Q: The target is the sulfur carrier protein from Fodinibius salinus, with this sequence: MKKYRIGLLLSVHNDLMQISEDIVMELTVNGEQEKTEAETLQKLLQSFDIEHSEKGVAVAVNSTVIAREQWQDCQLNDGDKVEIIRATQGG

The starting design is a 68-residue minibinder: DDSSTIYKYVAFFFNKKDEDVDGVEIYSSNPDLSPEELMKKAESQGINPDEYRLIKVRRERLEVEEDQ

Here is the predicted structure of the unmutated complex.
Amino acid sequence: MKKYRIGLLLSVHNDLMQISEDIVMELTVNGEQEKTEAETLQKLLQSFDIEHSEKGVAVAVNSTVIAREQWQDCQLNDGDKVEIIRATQGG
Amino acid sequence: DDSSTIYKYVAFFFNKKDEDVDGVEIYSSNPDLSPEELMKKAESQGINPDEYRLIKVRRERLEVEEDQ
């Protein structure tokens, strides 16, 4: 469940002047804080330029491995810890 | 008092055959699983050690709090 819902997102941060009822979440990606409107893991990954068909990527949310087939069904919640592992490191 | 601590290991492997990354979740009361022990547990979950290379391991402590 999303604990953090902004019924009115008034962004004095930047320039979001229109009143948006999108849910904005703050989560951790690879140990760094991220604010995102992505509601699913797949959308979050797309913001990192990771397409569903891209090989060499594994993802865990809150220490639970999320299978590629489940990326689009994995709902994100405020405070989630997402880890993206790429095979491009020299192991 | 007892030791009811369980550790959750998340091990990521590179699959040389598919050129992809797979993740495996392993639960153990052992706080110091060696890479060899992790590989053996992963093998029981379908990881072929000849085709996989371990690239990252994470350990999370799952503790039962007991305070009195």

Where do they meet?

A: The site spans the target's strand residues Val57 to Ala60, Glu83 and Ile85, its loop residues Lys55, Gly56, Ser63 to Val65 and Ala87, and Arg68 in a helix. The binder faces it with three strands. All structures and binding effects here are computed estimates, still needing experimental confirmation.

Q: Mutations are numbered on the binder, and each round is compared with the best design so far, the parent sequence. Should I prioritize p.Phe12His/p.Glu25Lys?

A: No, deprioritize it; predicted binding falls sharply. In the parent sequence, Phe12 on the first strand rests against the target's Ala58 and Ile85, while Glu25 on the second hydrogen-bonds to the target's Val65 backbone. The variant has no reliable pose. A more polar ring or the reversed charge could be responsible.

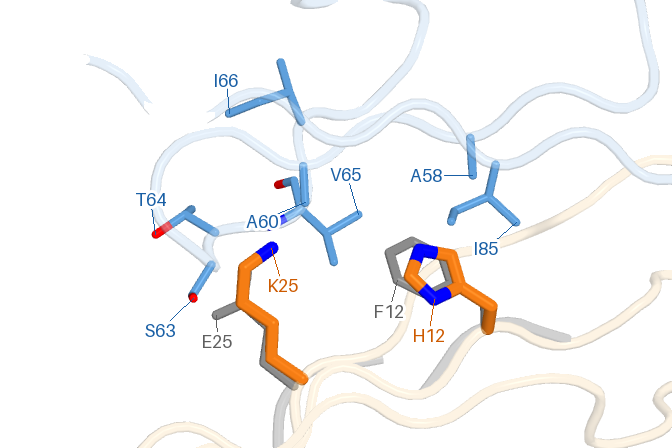
p.Phe12His/p.Glu25Lys overlaid on the parent pose near target Ala58, Val65 and Ile85, with old side chains gray, new ones orange and target residues blue. Each close-up shows one of several predicted models, with close polar atoms joined by dashes; a bond that most other predictions lack is treated as absent in the text.

Q: Might p.Phe14Leu/p.Asp18Tyr be expected to bind more poorly?

A: Yes, poorer binding is expected, and its placement is uncertain. The binder's first-strand Phe14 covers target Ala87, whereas Asp18, in a loop, only grazes target Lys55. Leucine may cover less than the ring does, or tyrosine may fit badly.

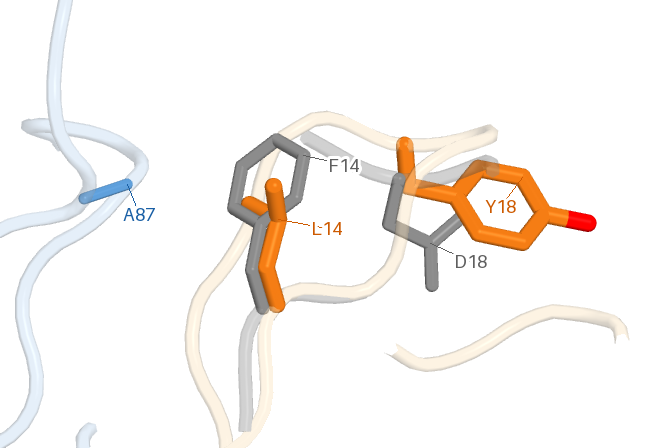
p.Phe14Leu/p.Asp18Tyr, shown with target Ala87.

Q: For p.Arg58Thr/p.Glu60Val, which way does predicted binding move?

A: Upward: it is predicted to improve, making this the parent sequence. On the binder's third strand, Thr58 still touches target Glu83 but lacks arginine's salt bridge, and Val60 gives up glutamate's hydrogen bond to target Ser63. Binder Asp18 gains a backbone hydrogen bond to target Lys55. Both new residues are beta-branched, so they may steady the strand enough to offset the losses.

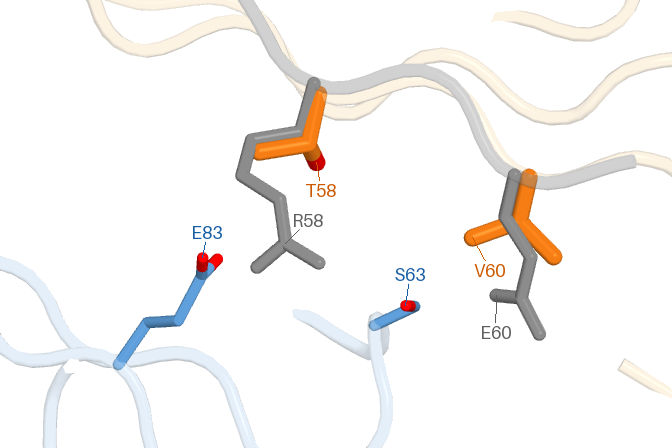
p.Arg58Thr/p.Glu60Val beside target Ser63 and Glu83.

Q: Describe the predicted binding consequence of p.Asp18Glu/p.Asp20Ala.

A: Decline. The binder's second-strand Asp20 forms a salt bridge with target Arg68 and a hydrogen bond to the target's Gly56 backbone; alanine can make neither. Glu18 also loses the bond to target Lys55, although binder Val21 gains a backbone bond there. The missing carboxylate at 20 seems the likelier cause.

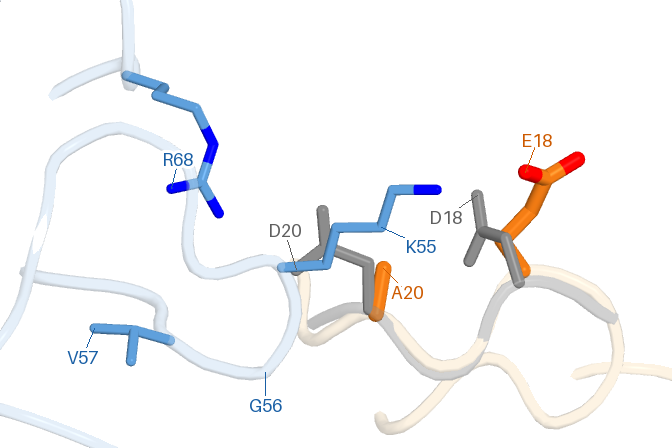
p.Asp18Glu/p.Asp20Ala with target Lys55, Gly56, Val57 and Arg68.

Q: Is the modelled effect of p.Asp2Pro/p.Asn48Lys on affinity positive, negative, or null?

A: Positive in the model, so both mutations carry forward. These loop positions make no lasting target contact before or after. Binder Val60 now settles against target Ser63, but the contacts offer little further explanation.

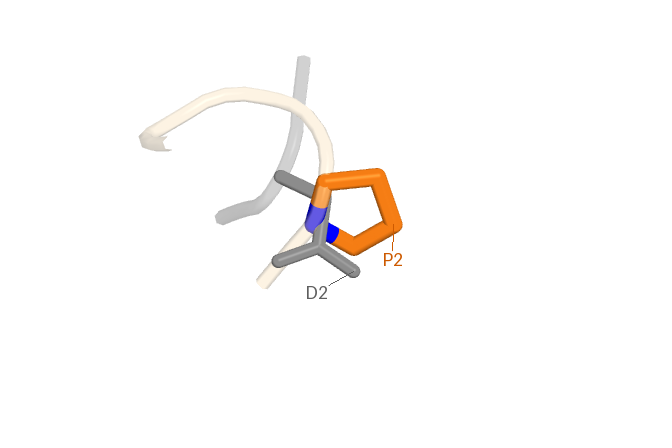
p.Asp2Pro, with no target residue close enough to draw.

Q: Is p.Ala11Pro/p.Asp50Glu predicted to improve binding, or is it a liability?

A: It's a severe predicted liability, leaving no dependable pose. Neither original residue holds steady contact with the target. However, Ala11 sits in the binder's first strand between the contacting Val10 and Phe12. Proline lacks a backbone NH and may disrupt that strand, though the loop change at 50 cannot be excluded.

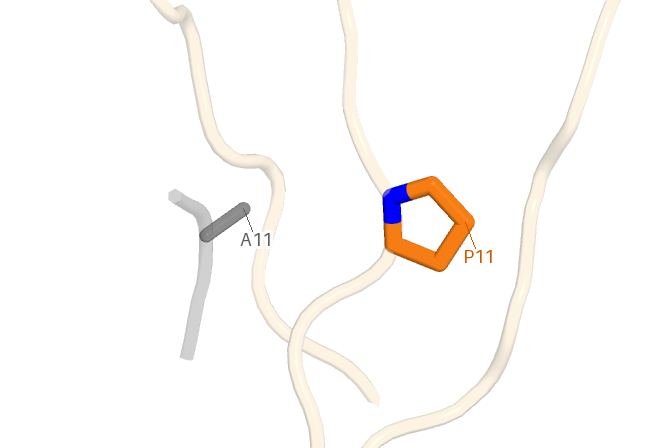
p.Ala11Pro overlaid on the parent pose, with no target residue nearby.

Q: Should I prioritize p.Glu43Lys/p.Glu51Asp?

A: No particular reason; predicted binding is about the same. Binder positions 43, in the helix, and 51, in a loop, stay clear of the target with either residue. The parent sequence stands.

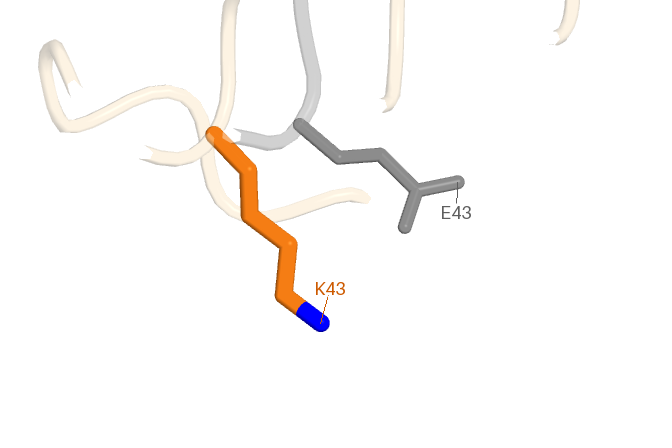
p.Glu43Lys, with no target residue in range.

Q: Might p.Glu25Gln/p.Ile55Leu be expected to bind more poorly?

A: Yes, much poorer binding is expected, with no trustworthy pose. Binder Glu25 lies along target Thr64 and Val65, and third-strand Ile55 meets target Ile85. Both swaps look mild, yet glutamine removes a charge that may strengthen the bond to the Val65 backbone, and leucine moves the side chain's branch point. Either could matter.

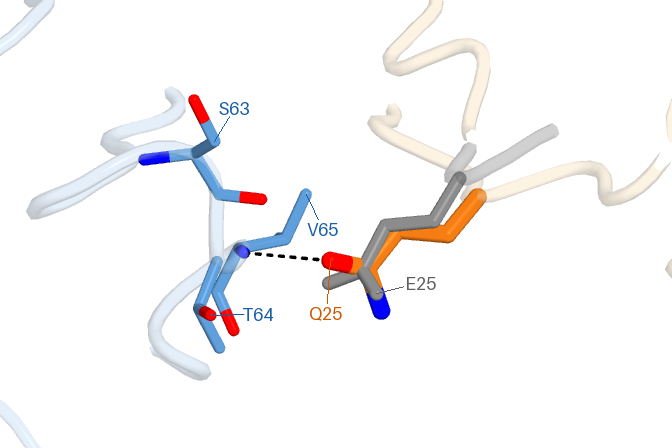
p.Glu25Gln beside target Ser63, Thr64 and Val65.

Q: For p.Glu25Leu/p.Lys56Glu, indicate the direction of any predicted change in binding.

A: Downward: modelled binding deteriorates greatly, and the pose is unresolved. Leucine's side chain cannot reproduce Glu25's hydrogen bond. The binder's third-strand Lys56 pairs with target Glu83 and leans on Ile85, so a glutamate there could bring like charges together.

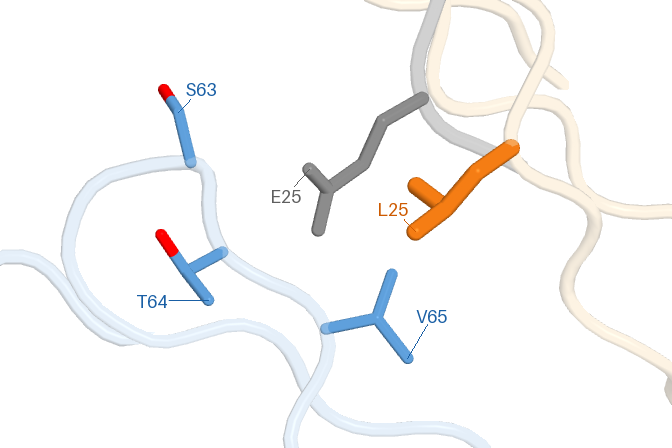
p.Glu25Leu with target Ser63, Thr64 and Val65.

Q: What is the predicted binding consequence of p.Phe14Lys/p.Val21Ala/p.Glu25Leu?

A: Decline. It is a large one, without a credible pose. The binder's second-strand Val21 nestles among target Gly56, Ala58, Ile85 and Ala87, and alanine would fill less of that space. Phe14's ring and Glu25's carboxylate disappear too, so the blame cannot be divided.

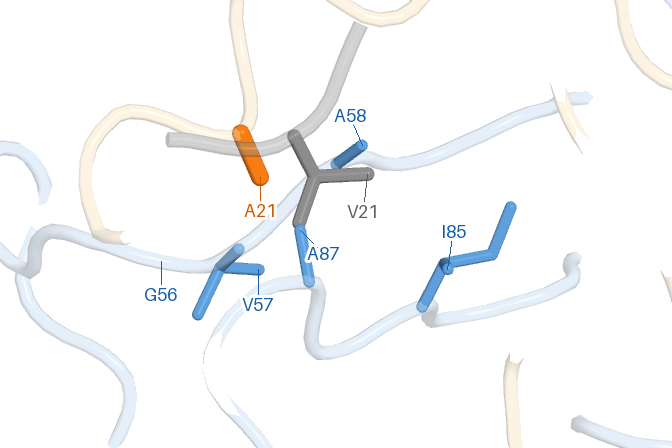
p.Val21Ala among target Gly56, Val57, Ala58, Ile85 and Ala87.

Q: Is the computed effect of p.Asp18Leu/p.Val60Thr on affinity positive, negative, or null?

A: Negative, by the computation. Binder Leu18 keeps the backbone bond to target Lys55, and Thr60 replaces valine's nonpolar contact with a hydrogen bond to target Ser63. That bond may not repay the cost of shedding water, or leucine may suit the loop poorly.

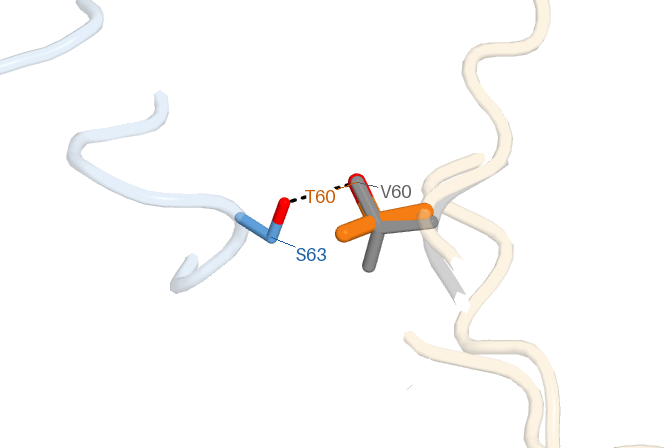
p.Val60Thr next to target Ser63.

Q: Does p.Lys56Gly/p.Val60Leu improve predicted binding, or is it a liability?

A: It's a major liability in the prediction, and no convincing pose emerges. Glycine removes the binder side chain that reaches target Glu83 and Ile85, and it may loosen the strand. Leucine also adds bulk where Val60 meets target Ser63.

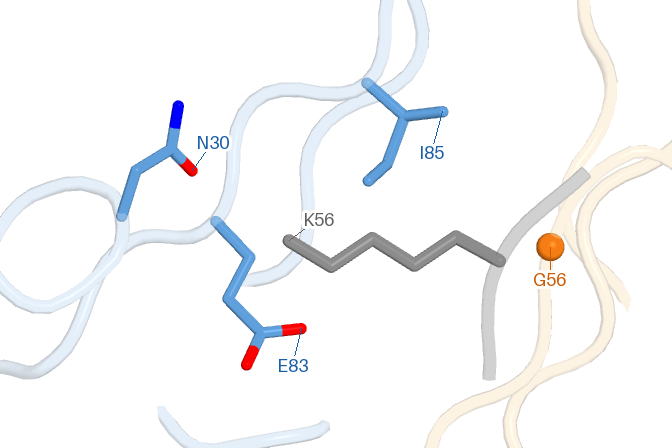
p.Lys56Gly near target Asn30, Glu83 and Ile85.

Q: Should I prioritize p.Glu19Gly/p.Tyr52His/p.Lys56His?

A: Yes, prioritize it; predicted binding rises, and it becomes the parent sequence. Where the binder's second-strand Glu19 only brushed the target, Gly19 makes a backbone-to-backbone hydrogen bond with target Gly56, perhaps through added flexibility. His56 keeps contact with target Ile85 without the Glu83 salt bridge, and third-strand position 52 remains off the interface.

Elsewhere, binder Asp20 bonds to the target's Val57 backbone and Thr58 to Glu83. Binder Lys8 and Asp18 lose their bonds to target Thr64 and Lys55, and Val21 leaves Ile85. No single mutation can take the credit.

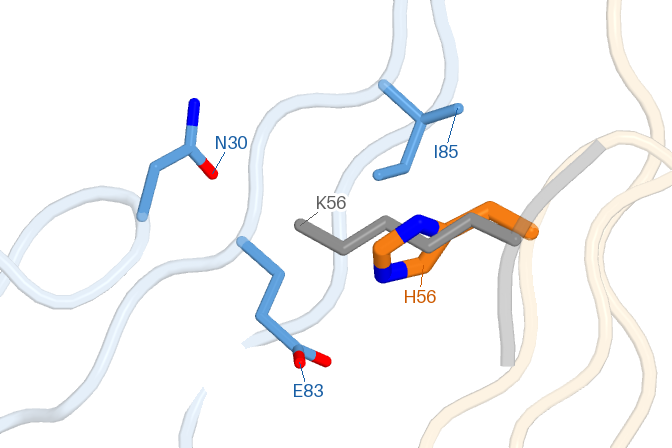
p.Lys56His near target Asn30, Glu83 and Ile85.

Q: Might p.Asp18Glu/p.Glu25Asn be expected to bind more poorly?

A: Yes, far poorer binding is expected. Binder position 18 just skims target Lys55 either way. The shorter, neutral Asn25 loses the hydrogen bond to the target's Val65 backbone and hardly reaches Ser63 or Val65, which points to position 25 as the probable cause.

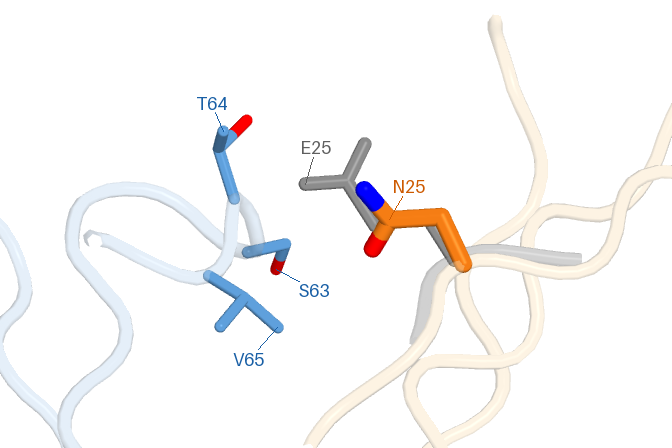
p.Glu25Asn with target Ser63, Thr64 and Val65.

Q: For p.Val21Ile/p.Val60Leu, which way does predicted binding move?

A: Downward: it is predicted to deteriorate. Binder Ile21 keeps valine's contacts and extends to target Val57, Ile85 and Arg86, while Leu60 presses more closely on target Ser63. The added contact doesn't explain the decline, though the extra bulk might strain the fit.

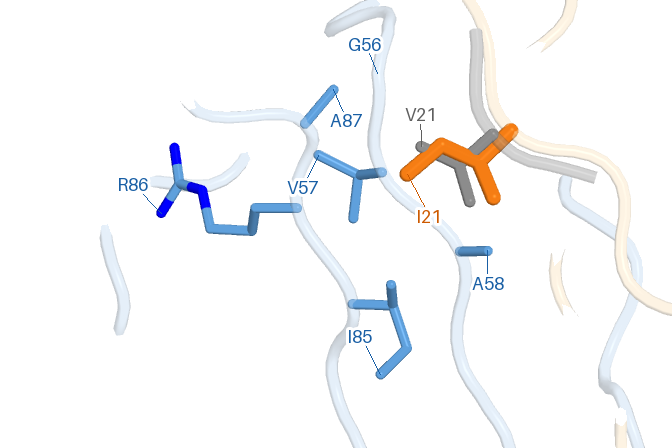
p.Val21Ile against target Gly56 to Ala58 and Ile85 to Ala87.

Q: Describe the predicted binding consequence of p.Phe14Gln/p.Val21Ile.

A: Decline. Binder Gln14 only brushes target Ala87 and Gln89, where phenylalanine sat firmly on Ala87. Ile21 again reaches further, but binder Gly19 and Asp20 lose their bonds to the target's Gly56 and Val57 backbone. The larger residue may displace its strand, or the lost ring may be the problem.

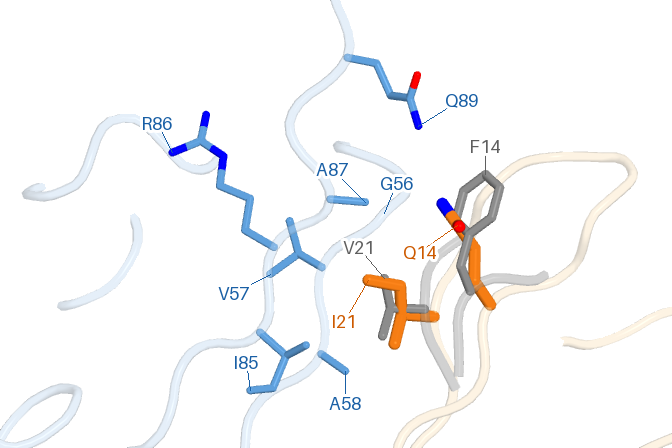
p.Phe14Gln/p.Val21Ile with target Gly56, Val57, Ala87, Gln89 and neighbors.

Q: Is the modelled effect of p.Asp1Ser/p.Lys40Glu on affinity positive, negative, or null?

A: Positive in the model, and both mutations are kept. Neither the binder's N-terminal residue nor helix position 40 has steady target contact before or after, so the interface doesn't account for the gain.

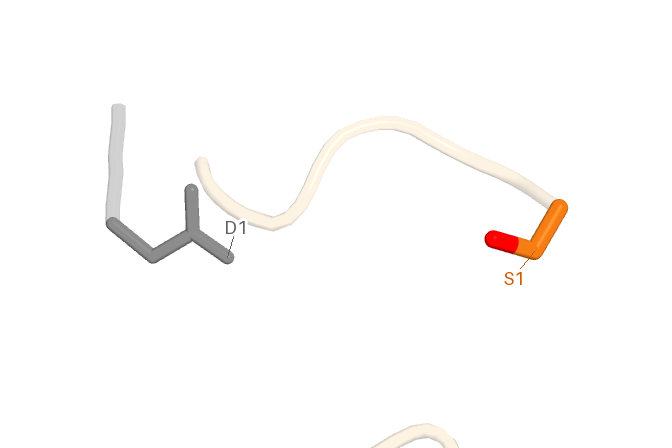
p.Asp1Ser, with the old binder overlaid on the new pose and no target residue nearby.

Q: Which design is best overall?

A: That latest parent sequence has a confidently modelled interface and is predicted to bind far better than the start: SPSSTIYKYVAFFFNKKDGDVDGVEIYSSNPDLSPEELMEKAESQGIKPDEHRLIHVTRVRLEVEEDQ

It carries p.Asp1Ser/p.Asp2Pro/p.Glu19Gly/p.Lys40Glu/p.Asn48Lys/p.Tyr52His/p.Lys56His/p.Arg58Thr/p.Glu60Val.

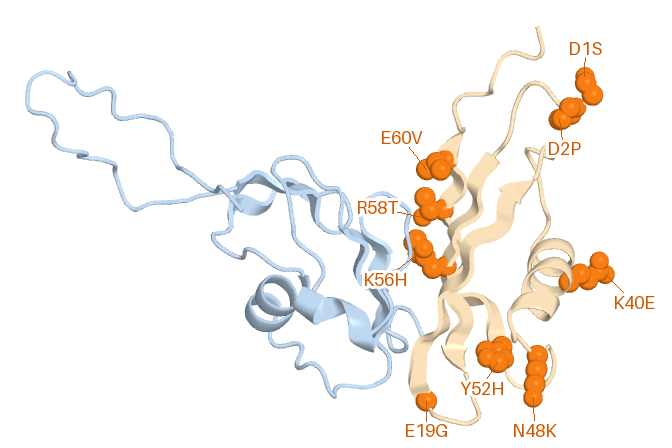
The final complex, with the target pale blue, the binder pale orange and side chains that differ from the start as orange spheres.

Q: What does this target want from a binder?

A: The predictions favor nonpolar cover for the target's Ala58, Val59, Ile85 and Ala87, supplied by aromatic Phe12 and Phe14, compact Val21, Ile55 and the ring of His56. They also favor acids that meet the target's backbone: Asp20 at Gly56 and Val57, with its salt bridge to Arg68, and Glu25 at Val65. Every variant replacing Glu25 fares far worse in the models.

Binder Gly19 adds backbone pairing with target Gly56, and Thr58's hydroxyl serves target Glu83 without a salt bridge. Lys8 and Val10 meet target Ser63, though neither is varied here.

The predictions argue against losing those acids or phenylalanines, resizing Val21, replacing Val60 with leucine or threonine, placing glycine or glutamate at 56, and putting proline in the first strand. Since every round combines mutations, each single-position preference remains an inference.